Designing a nanobody against a Fulvivirga two-component response regulator

The target is a two-component response regulator from Fulvivirga, possibly a single domain of it: MLVDDNEIDIFINQKILEFNRFAKKLLTFNSGRTALDYLGSSALEDLPEVIFLDLNMPVIDGFRFLYEFSKFPEKIKKKSSIVILTSSDNLRDKEKVKVNVDVIQFLSKPLNDQKVDKIRMMLQKV

The starting nanobody, numbered sequentially rather than by an antibody scheme, is: QWQLVESGGGLVQAGGSLRLSCTASGFPVSSYNTAWYRQTAGNEREWVAFIEPDDDSFYAKSVKGRFTISRDNAKNTVYLQMNSLKPEDTAVYYCATGNLGTWFRNRFPYWGQGTPVTVSS

In silico complex, binder last:
């Protein structure tokens, strides 16, 4: 799942994920609200294993998204791991999200092969 | 020739602590990414923790806040400090090293032999 209000960033990162064959199914959302609604209303088998989340979004930013996500039942939260994917290189933002138990990684935009390998390693069983 | 040797595994009671070591020979650990994985009987290896050459570190959800990965470049060794151990942490622990961008290609990651950890209730 990609959650980012920027259509160009969605397109670029979607292509990089597709090129690397990272996922069988890729969902894209241009707002935090619609992504949260999907997570709260979907069957467990339809939930993503990975959420790429932008911090800088209008209305519901990435930090508000993390707060709302934390309130979901454990059965939902166990299905999904959150990767922060943002243009922000603010060290305070990085430290703030690193302590979040639902966040596995903080990455700058755009994705590349090295960043995808890091996430794939973190998620794949060997 | 590259080698990784894990040590420090053993039997420990729940709530206890262990420190695992991954000692490298043939290459400097400071130049590569190093990860800890673990494997329970009948299952695939799962990722536990990861450290980059710049000392940035990352953890699986199940161990975040309990485990700490670190590196001692002088000893050419990567450590996994495991605190507040649970029976679910019982596994064989493996270290692996390689480069991002090719982690799933060529001859990478390079694996150690594993060190067993048993956490009793």
């Amino acid at each position: 799942m990609l959650v980012d209000d920027n259509e160009i960033d969605i397109f670029i990162n979607q292509k990089i994920l597709e090129f690397n064959r990272f996922a069988k199914k890729l969902l894209t959302f241009n707002s935090g609200r619609t992504a949260l609604d999907y997570l709260g209303s979907s069957a467990l088998e339809d939930l993503p294993e990975v959420i790429f989340l932008d911090l800088n979004m209008p209305v519901i930013d990435g930090f508000r998204f993390l707060y709302e996500f934390s309130k979901f039942p454990e059965k939902i939260k166990k299905k999904s791991s959150i990767v922060i994917l943002t243009s922000s290189d603010n060290l305070r933002d990085k430290e703030k999200v690193k302590v979040n138990v639902d966040v596995i990684q903080f990455l700058s935009k755009p994705l590349n092969d090295q960043k995808v390998d890091k996430i794939r390693m973190m998620l794949q069983k060997v | 020739q590259w080698q990784l040797v894990e040590s420090g595994g053993g039997l420990v009671q729940a709530g206890g602590s262990l420190r695992l070591s991954c000692t490298a020979s043939g290459f400097p650990v400071s130049s590569y990414n190093t990860a800890w994985y673990r494997q329970t009987a009948g299952n695939e290896r799962e990722w536990v923790a990861f450290i980059e050459p710049d000392d940035d570190s990352f953890y699986a959800k199940s161990v975040k806040g309990r485990f700490t990965i670190s590196r001692d470049n002088a000893k050419n060794t990567v450590y996994l400090q495991m605190n507040s151990l649970k029976p679910e942490d019982t596994a064989v622990y493996y270290c692996a090293t390689g480069n991002l961008g090719t982690w799933f290609r060529n001859r990478f990651p390079y694996w150690g032999q594993g060190t067993p950890v048993t956490v009793s209730s």

All structures and binding changes described here are computed predictions, unconfirmed by measurement.

Would swapping the starting design for the F58W/L100V variant improve binding? Yes, an improvement is predicted. The start has no reliable pose, but now Trp58 in the binder's CDR2 lies against target Lys98, Ile104, Gln105 and Phe106 and hydrogen-bonds to Gln105. Val100 in CDR3 makes no lasting contact, so the broad indole, with its hydrogen-bond donor, is the likelier contributor, though neither mutation is tested alone. This variant becomes the reference, the best design so far and the base for further mutations.

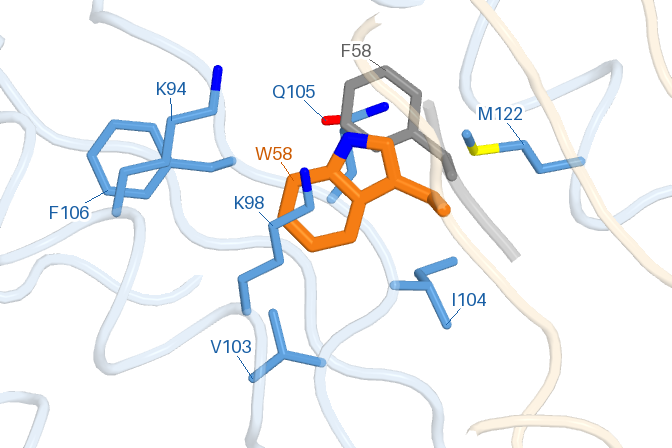
F58W near target Lys98, Ile104, Gln105 and Phe106, with the old side chain gray, the new one orange and target residues blue. Dashes in these pictures mark polar contacts in a single prediction; some don't hold up in repeat predictions, and the text doesn't count them.

Briefly, what does S57T/G98R/P109T do to binding? It is predicted to improve it. Binder Gly98 only grazes target Met121, whereas Arg98 rests against it and forms a salt bridge with Asp117, a plausible source of the gain. Binder Thr57 keeps the backbone hydrogen bond to target Lys98, and Thr109 just reaches target Val126. Elsewhere, binder Lys61 pairs with target Glu74 but nears the like-charged Lys77, while binder Arg45 lets go of Val126. All three mutations are kept.

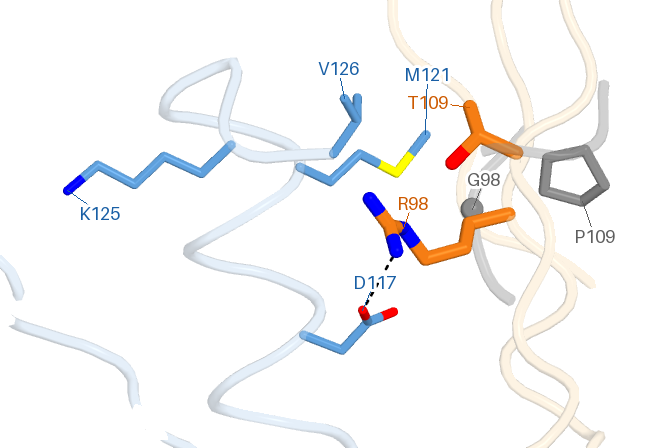
G98R/P109T near target Asp117, Met121 and Val126.

How does D56E/W58T compare with the reference? It is predicted to underperform it badly, and no reliable pose remains. In the reference, binder Asp56 bridges target Lys94 and Lys98, next to the patch that Trp58 covers. Glutamate keeps the charge but lengthens its reach, and threonine is probably too small to replace an indole.

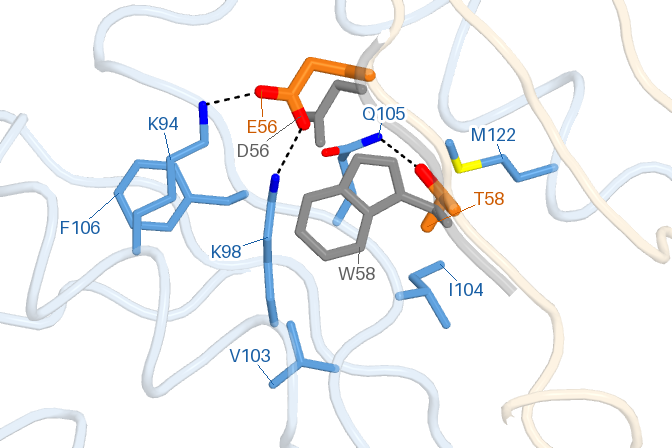
D56E/W58T near target Lys94, Lys98 and Gln105.

Can W103P/F104V be regarded as beneficial for engaging the target? Yes, it is modelled as beneficial. In CDR3, Phe104 touches target Asp113, while the smaller Val104 reaches both Asp113 and Asp117. Binder position 103 has no lasting contact either way, though proline may help shape the loop. Both mutations join the reference.

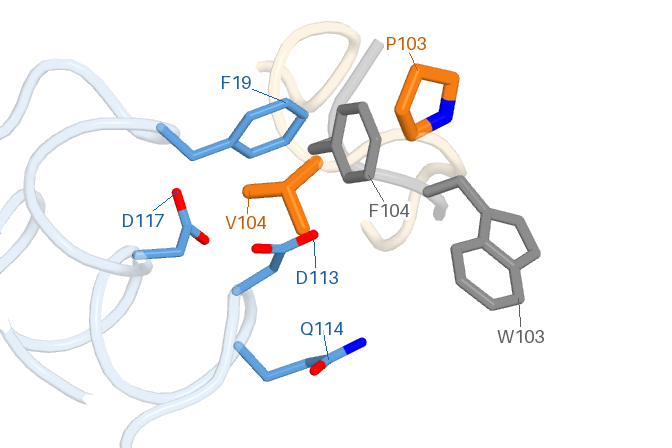
W103P/F104V near target Asp113, Gln114 and Asp117.

Is N33Y/W58Y/V104Y positive, negative or null for affinity? Strongly negative, the prediction says, with no dependable pose. Tyrosine offers less ring surface than binder Trp58. It also adds bulk where binder Asn33 skims target Lys118 and Met121, and where Val104 meets the target's aspartates. Any of these could be responsible.

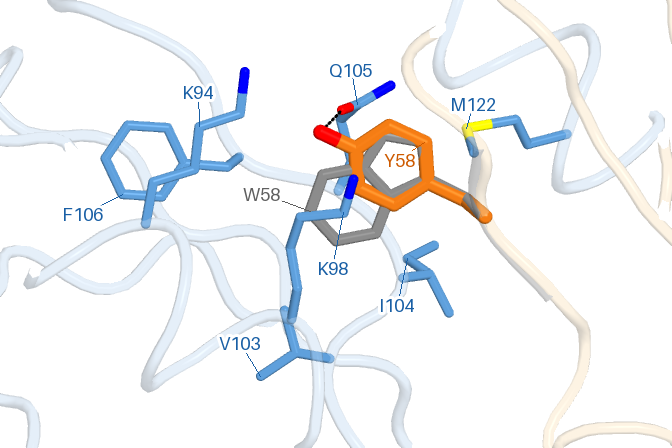
W58Y near target Lys98, Ile104 and Gln105.

Would trading the reference for D56K/A96R/R98Q improve binding? No, a large setback is predicted, and the binder cannot be placed with confidence. Binder Lys56 would face target Lys94 and Lys98 with a like charge, and Gln98 cannot keep the salt bridge to target Asp117. Binder Arg96 may also crowd target Met121, which alanine only brushes.

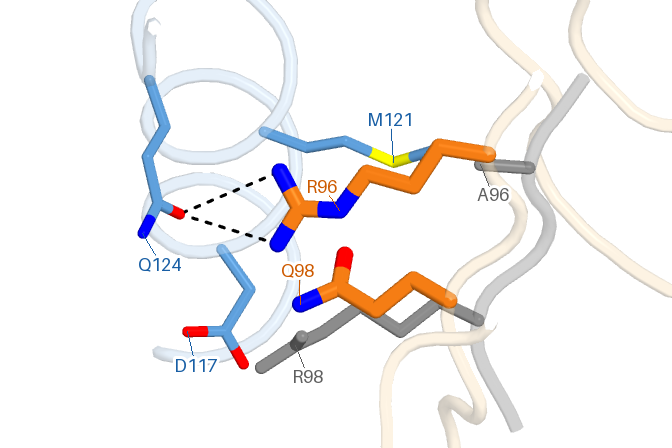
A96R/R98Q near target Asp117, Met121 and Gln124.

In short, how does P28T/V29L/A96S affect binding? It improves predicted binding. Binder positions 28 and 29 in CDR1 make no lasting contact before or after, and Ser96 brushes target Met121 as alanine does. The effect may be indirect, since binder Asn33 now settles against Met121 and binder Tyr37 against target Gln124. All three mutations are carried forward.

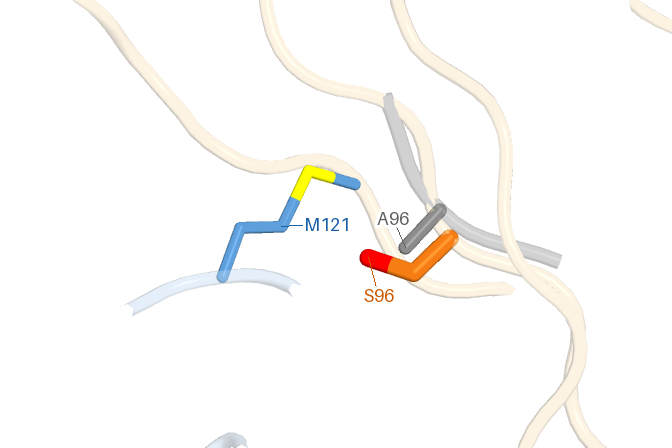
A96S beside target Met121.

How does T97W/V104N measure up to the reference? It is expected to fall far short. Binder Trp97, despite its size, only grazes target Met121, as threonine does. Binder Asn104 loses valine's contacts with target Asp113, Gln114 and Asp117, suggesting that a polar side chain does not automatically suit a polar patch.

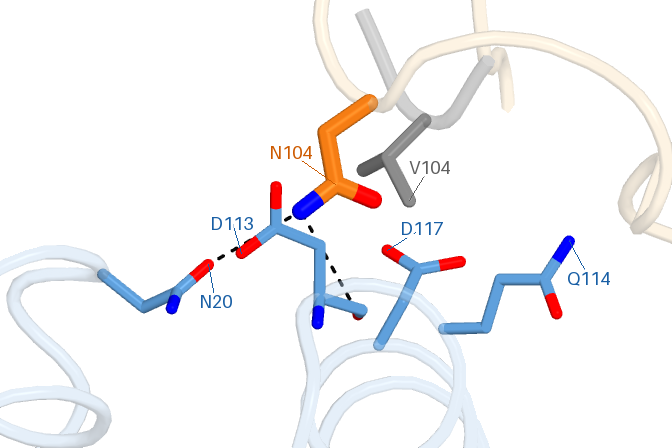
V104N near target Asp113, Gln114 and Asp117.

Can F50T/V104E be counted as beneficial? No, it is computed to be detrimental. Binder Phe50 covers target Lys118, Met121 and Met122, whereas Thr50 scarcely reaches Met122. Binder Glu104 loses valine's contacts, perhaps repelled by target Asp113 and Asp117. New contacts elsewhere, including a hydrogen bond from binder Glu52 to target Gln105, apparently do not compensate.

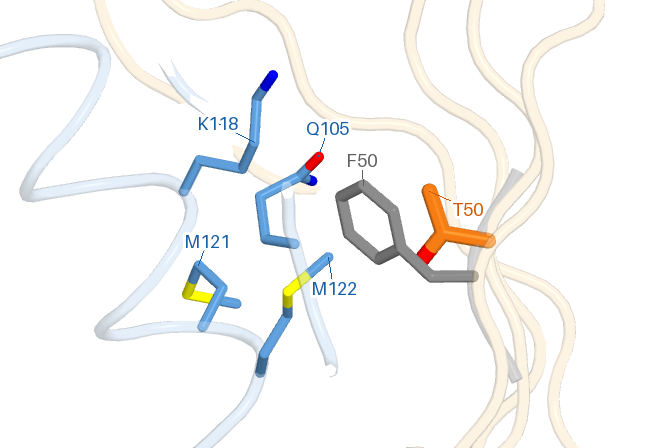
F50T near target Lys118, Met121 and Met122.

Would you rate W58Y/T97L/R107Q positive, negative or null for affinity? Strongly negative, by prediction, and no credible pose emerges. Binder Gln107 lacks the charge that pairs arginine with target Asp117, and Tyr58 may not reproduce tryptophan's packing and hydrogen bond at target Gln105. Binder Thr97 only skims target Met121, so the part played by leucine is unclear.

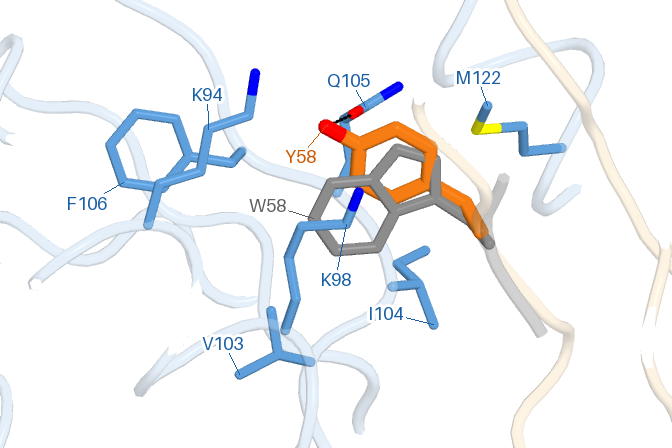
W58Y near target Gln105, Phe106 and Met122.

Would replacing the reference with L29I/N33E/V104I improve binding? No, the modelled result is a large setback. Binder Glu33 trades asparagine's packing on target Met121 for a salt bridge with Lys118, while binder Glu52 stops packing on that lysine and Phe50 leaves Met121. Binder Ile104 misses target Gln114, and Ile29 stays out of contact. The new salt bridge seems not to repay the lost packing.

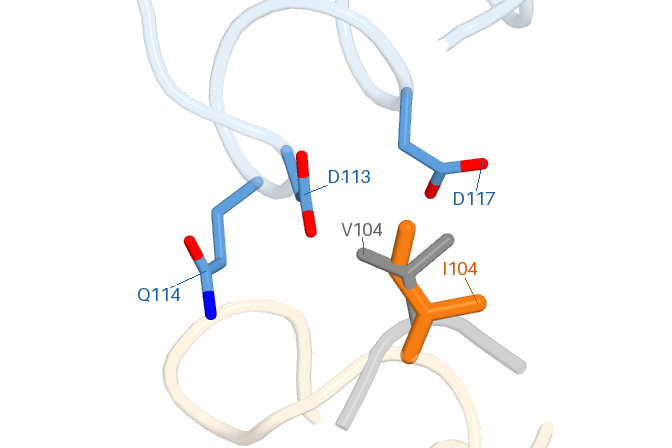
V104I near target Asp113, Gln114 and Asp117.

Briefly, what does G101S/V104L do to binding? It is predicted to impair it. Binder Leu104 keeps target Asp117 but loses Asp113 and Gln114, and binder Asn33 slips off target Met121. Binder position 101 has no lasting contact with either residue. Since leucine is also hydrophobic, valine's compact shape may be what matters.

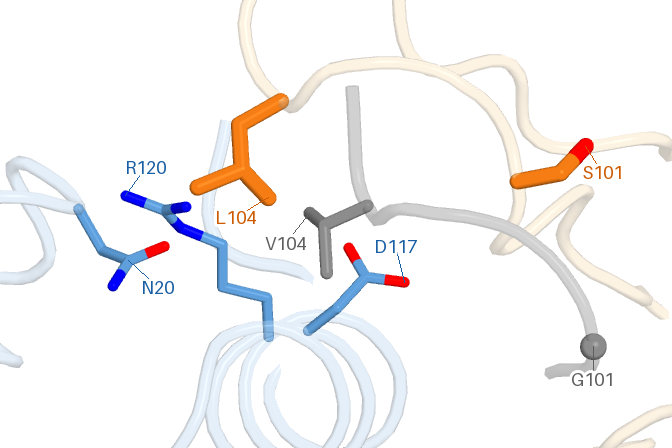
G101S/V104L near target Asp117 and Arg120, with the old binder laid onto the new pose.

How does N33G/A35I/F50W fare against the reference? It is predicted to do far worse. Binder Gly33 gives up target Met121, although Ile35 now presses on it. Binder Trp50 touches the same residues as phenylalanine, yet Glu52 loses packing on target Lys118, and Val104 on target Gln114 and Asp117. The added bulk may push neighbouring contacts apart.

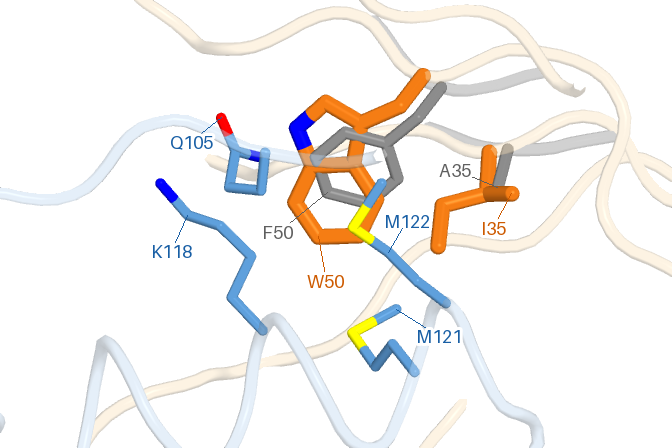
A35I/F50W near target Lys118, Met121 and Met122.

Can N33Y/V104H/R107Y be regarded as beneficial? No, it is modelled as highly detrimental. Binder Tyr33 adds packing on target Lys118, but His104 loses valine's contacts, and Tyr107 touches target Asp117 without arginine's salt bridge. These losses seem to outweigh a new bridge between binder Arg105 and target Asp113.

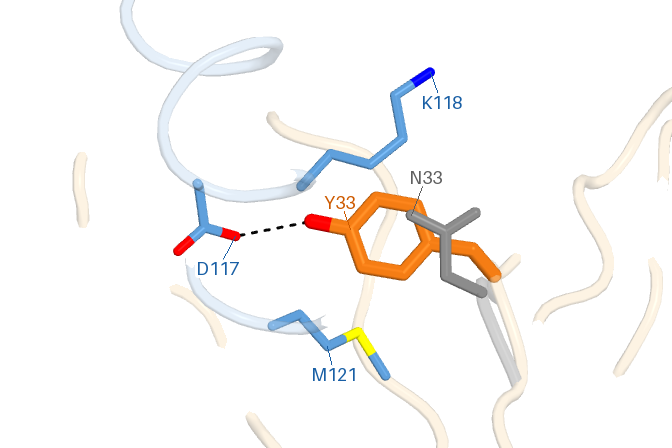
N33Y near target Asp117, Lys118 and Met121.

Is E52Y/R107L positive, negative or null for affinity? Strongly negative is the prediction, with no trustworthy pose. The mutations remove the charges behind two salt bridges, binder Glu52 with target Lys118 and binder Arg107 with target Asp117. Uncharged replacements probably leave these adjacent target residues poorly matched.

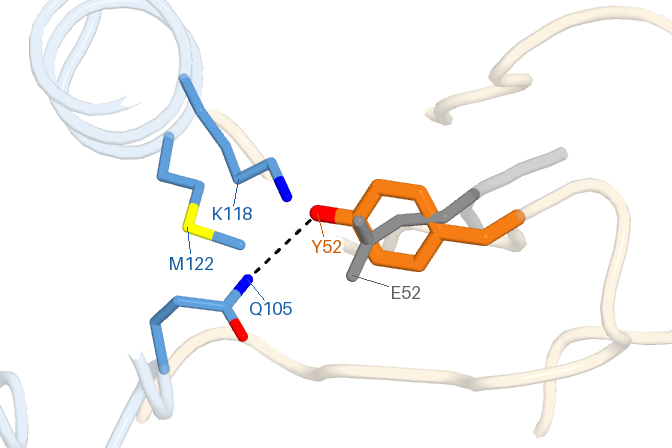
E52Y near target Gln105, Lys118 and Met122.

Would swapping the reference for N33Y/V104P improve binding? No, a large setback is expected. Binder Tyr33 again lies against target Lys118 and Met121, while Pro104 holds target Asp113 but loses Gln114 and Asp117. Binder Glu52 and Arg107 gain contacts, so the contacts alone do not explain so large a drop. Proline here may distort CDR3.

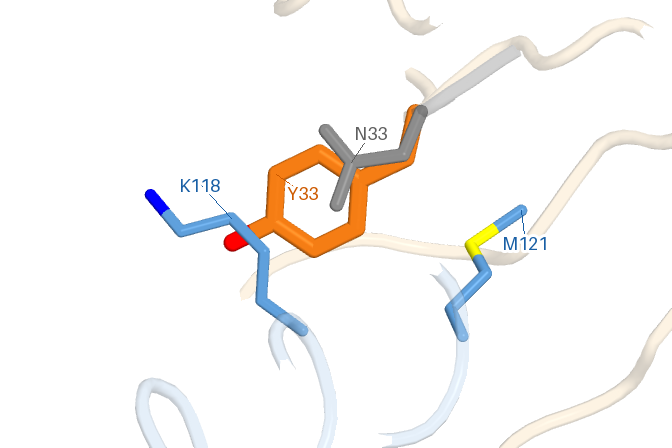
N33Y near target Lys118 and Met121.

In short, how does F50Y/R98Y/T109V affect binding? It greatly impairs predicted binding. Binder Tyr98 keeps target Met121 but forfeits the salt bridge to Asp117. Binder Tyr50 and Asn33 both lose Met121, although Val109 picks it up. The missing charge may be to blame, as may the added hydroxyl beside the target's methionines.

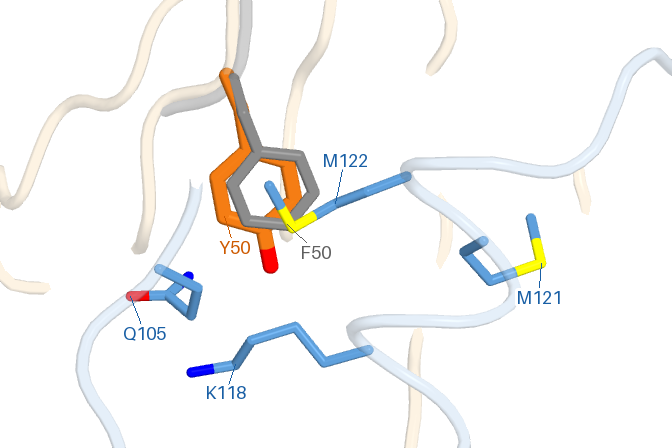
F50Y near target Lys118, Met121 and Met122.

The best design overall carries P28T/V29L/S57T/F58W/A96S/G98R/L100V/W103P/F104V/P109T: QWQLVESGGGLVQAGGSLRLSCTASGFTLSSYNTAWYRQTAGNEREWVAFIEPDDDTWYAKSVKGRFTISRDNAKNTVYLQMNSLKPEDTAVYYCSTRNVGTPVRNRFTYWGQGTPVTVSS

It is predicted to bind far better than the start, with moderate confidence in its modelled interface.

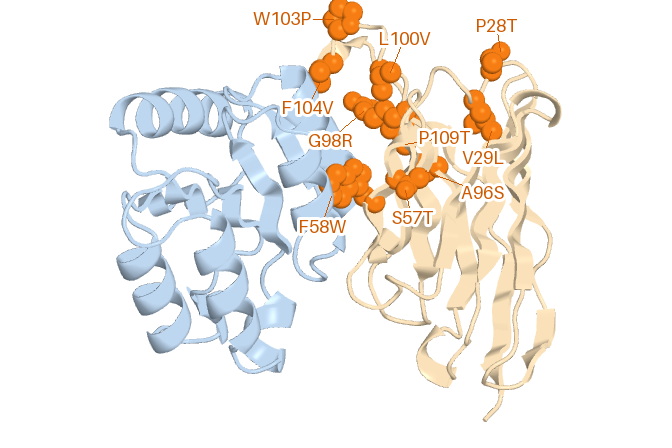
The final complex, with the target pale blue, the binder pale orange and side chains that differ from the start as orange spheres.

What does this target want from a binder? Because mutations always come in groups here, preferences at single positions are inferences. The predictions favor an aromatic centre, with binder Trp58 on the target strand at Gln105 and Phe106, Phe50 on target Met121 and Met122, and framework Trp47 on target Ile104 and Met122. Around it they favor complementary charges: binder Asp56 for target Lys94 and Lys98, binder Glu52 for target Lys118, binder Arg98 and Arg107 for target Asp117, and binder Lys61 for target Glu74 and Asp102. Compact side chains complete the fit, with binder Asn33 on target Met121 and binder Val104 across target Asp113, Gln114 and Asp117.

The predictions disfavor shrinking binder Trp58, replacing Phe50 even with another aromatic, removing or reversing the paired charges, and exchanging Val104 for larger or polar residues or proline. They also suggest that an extra contact seldom pays when it disturbs the packing around it.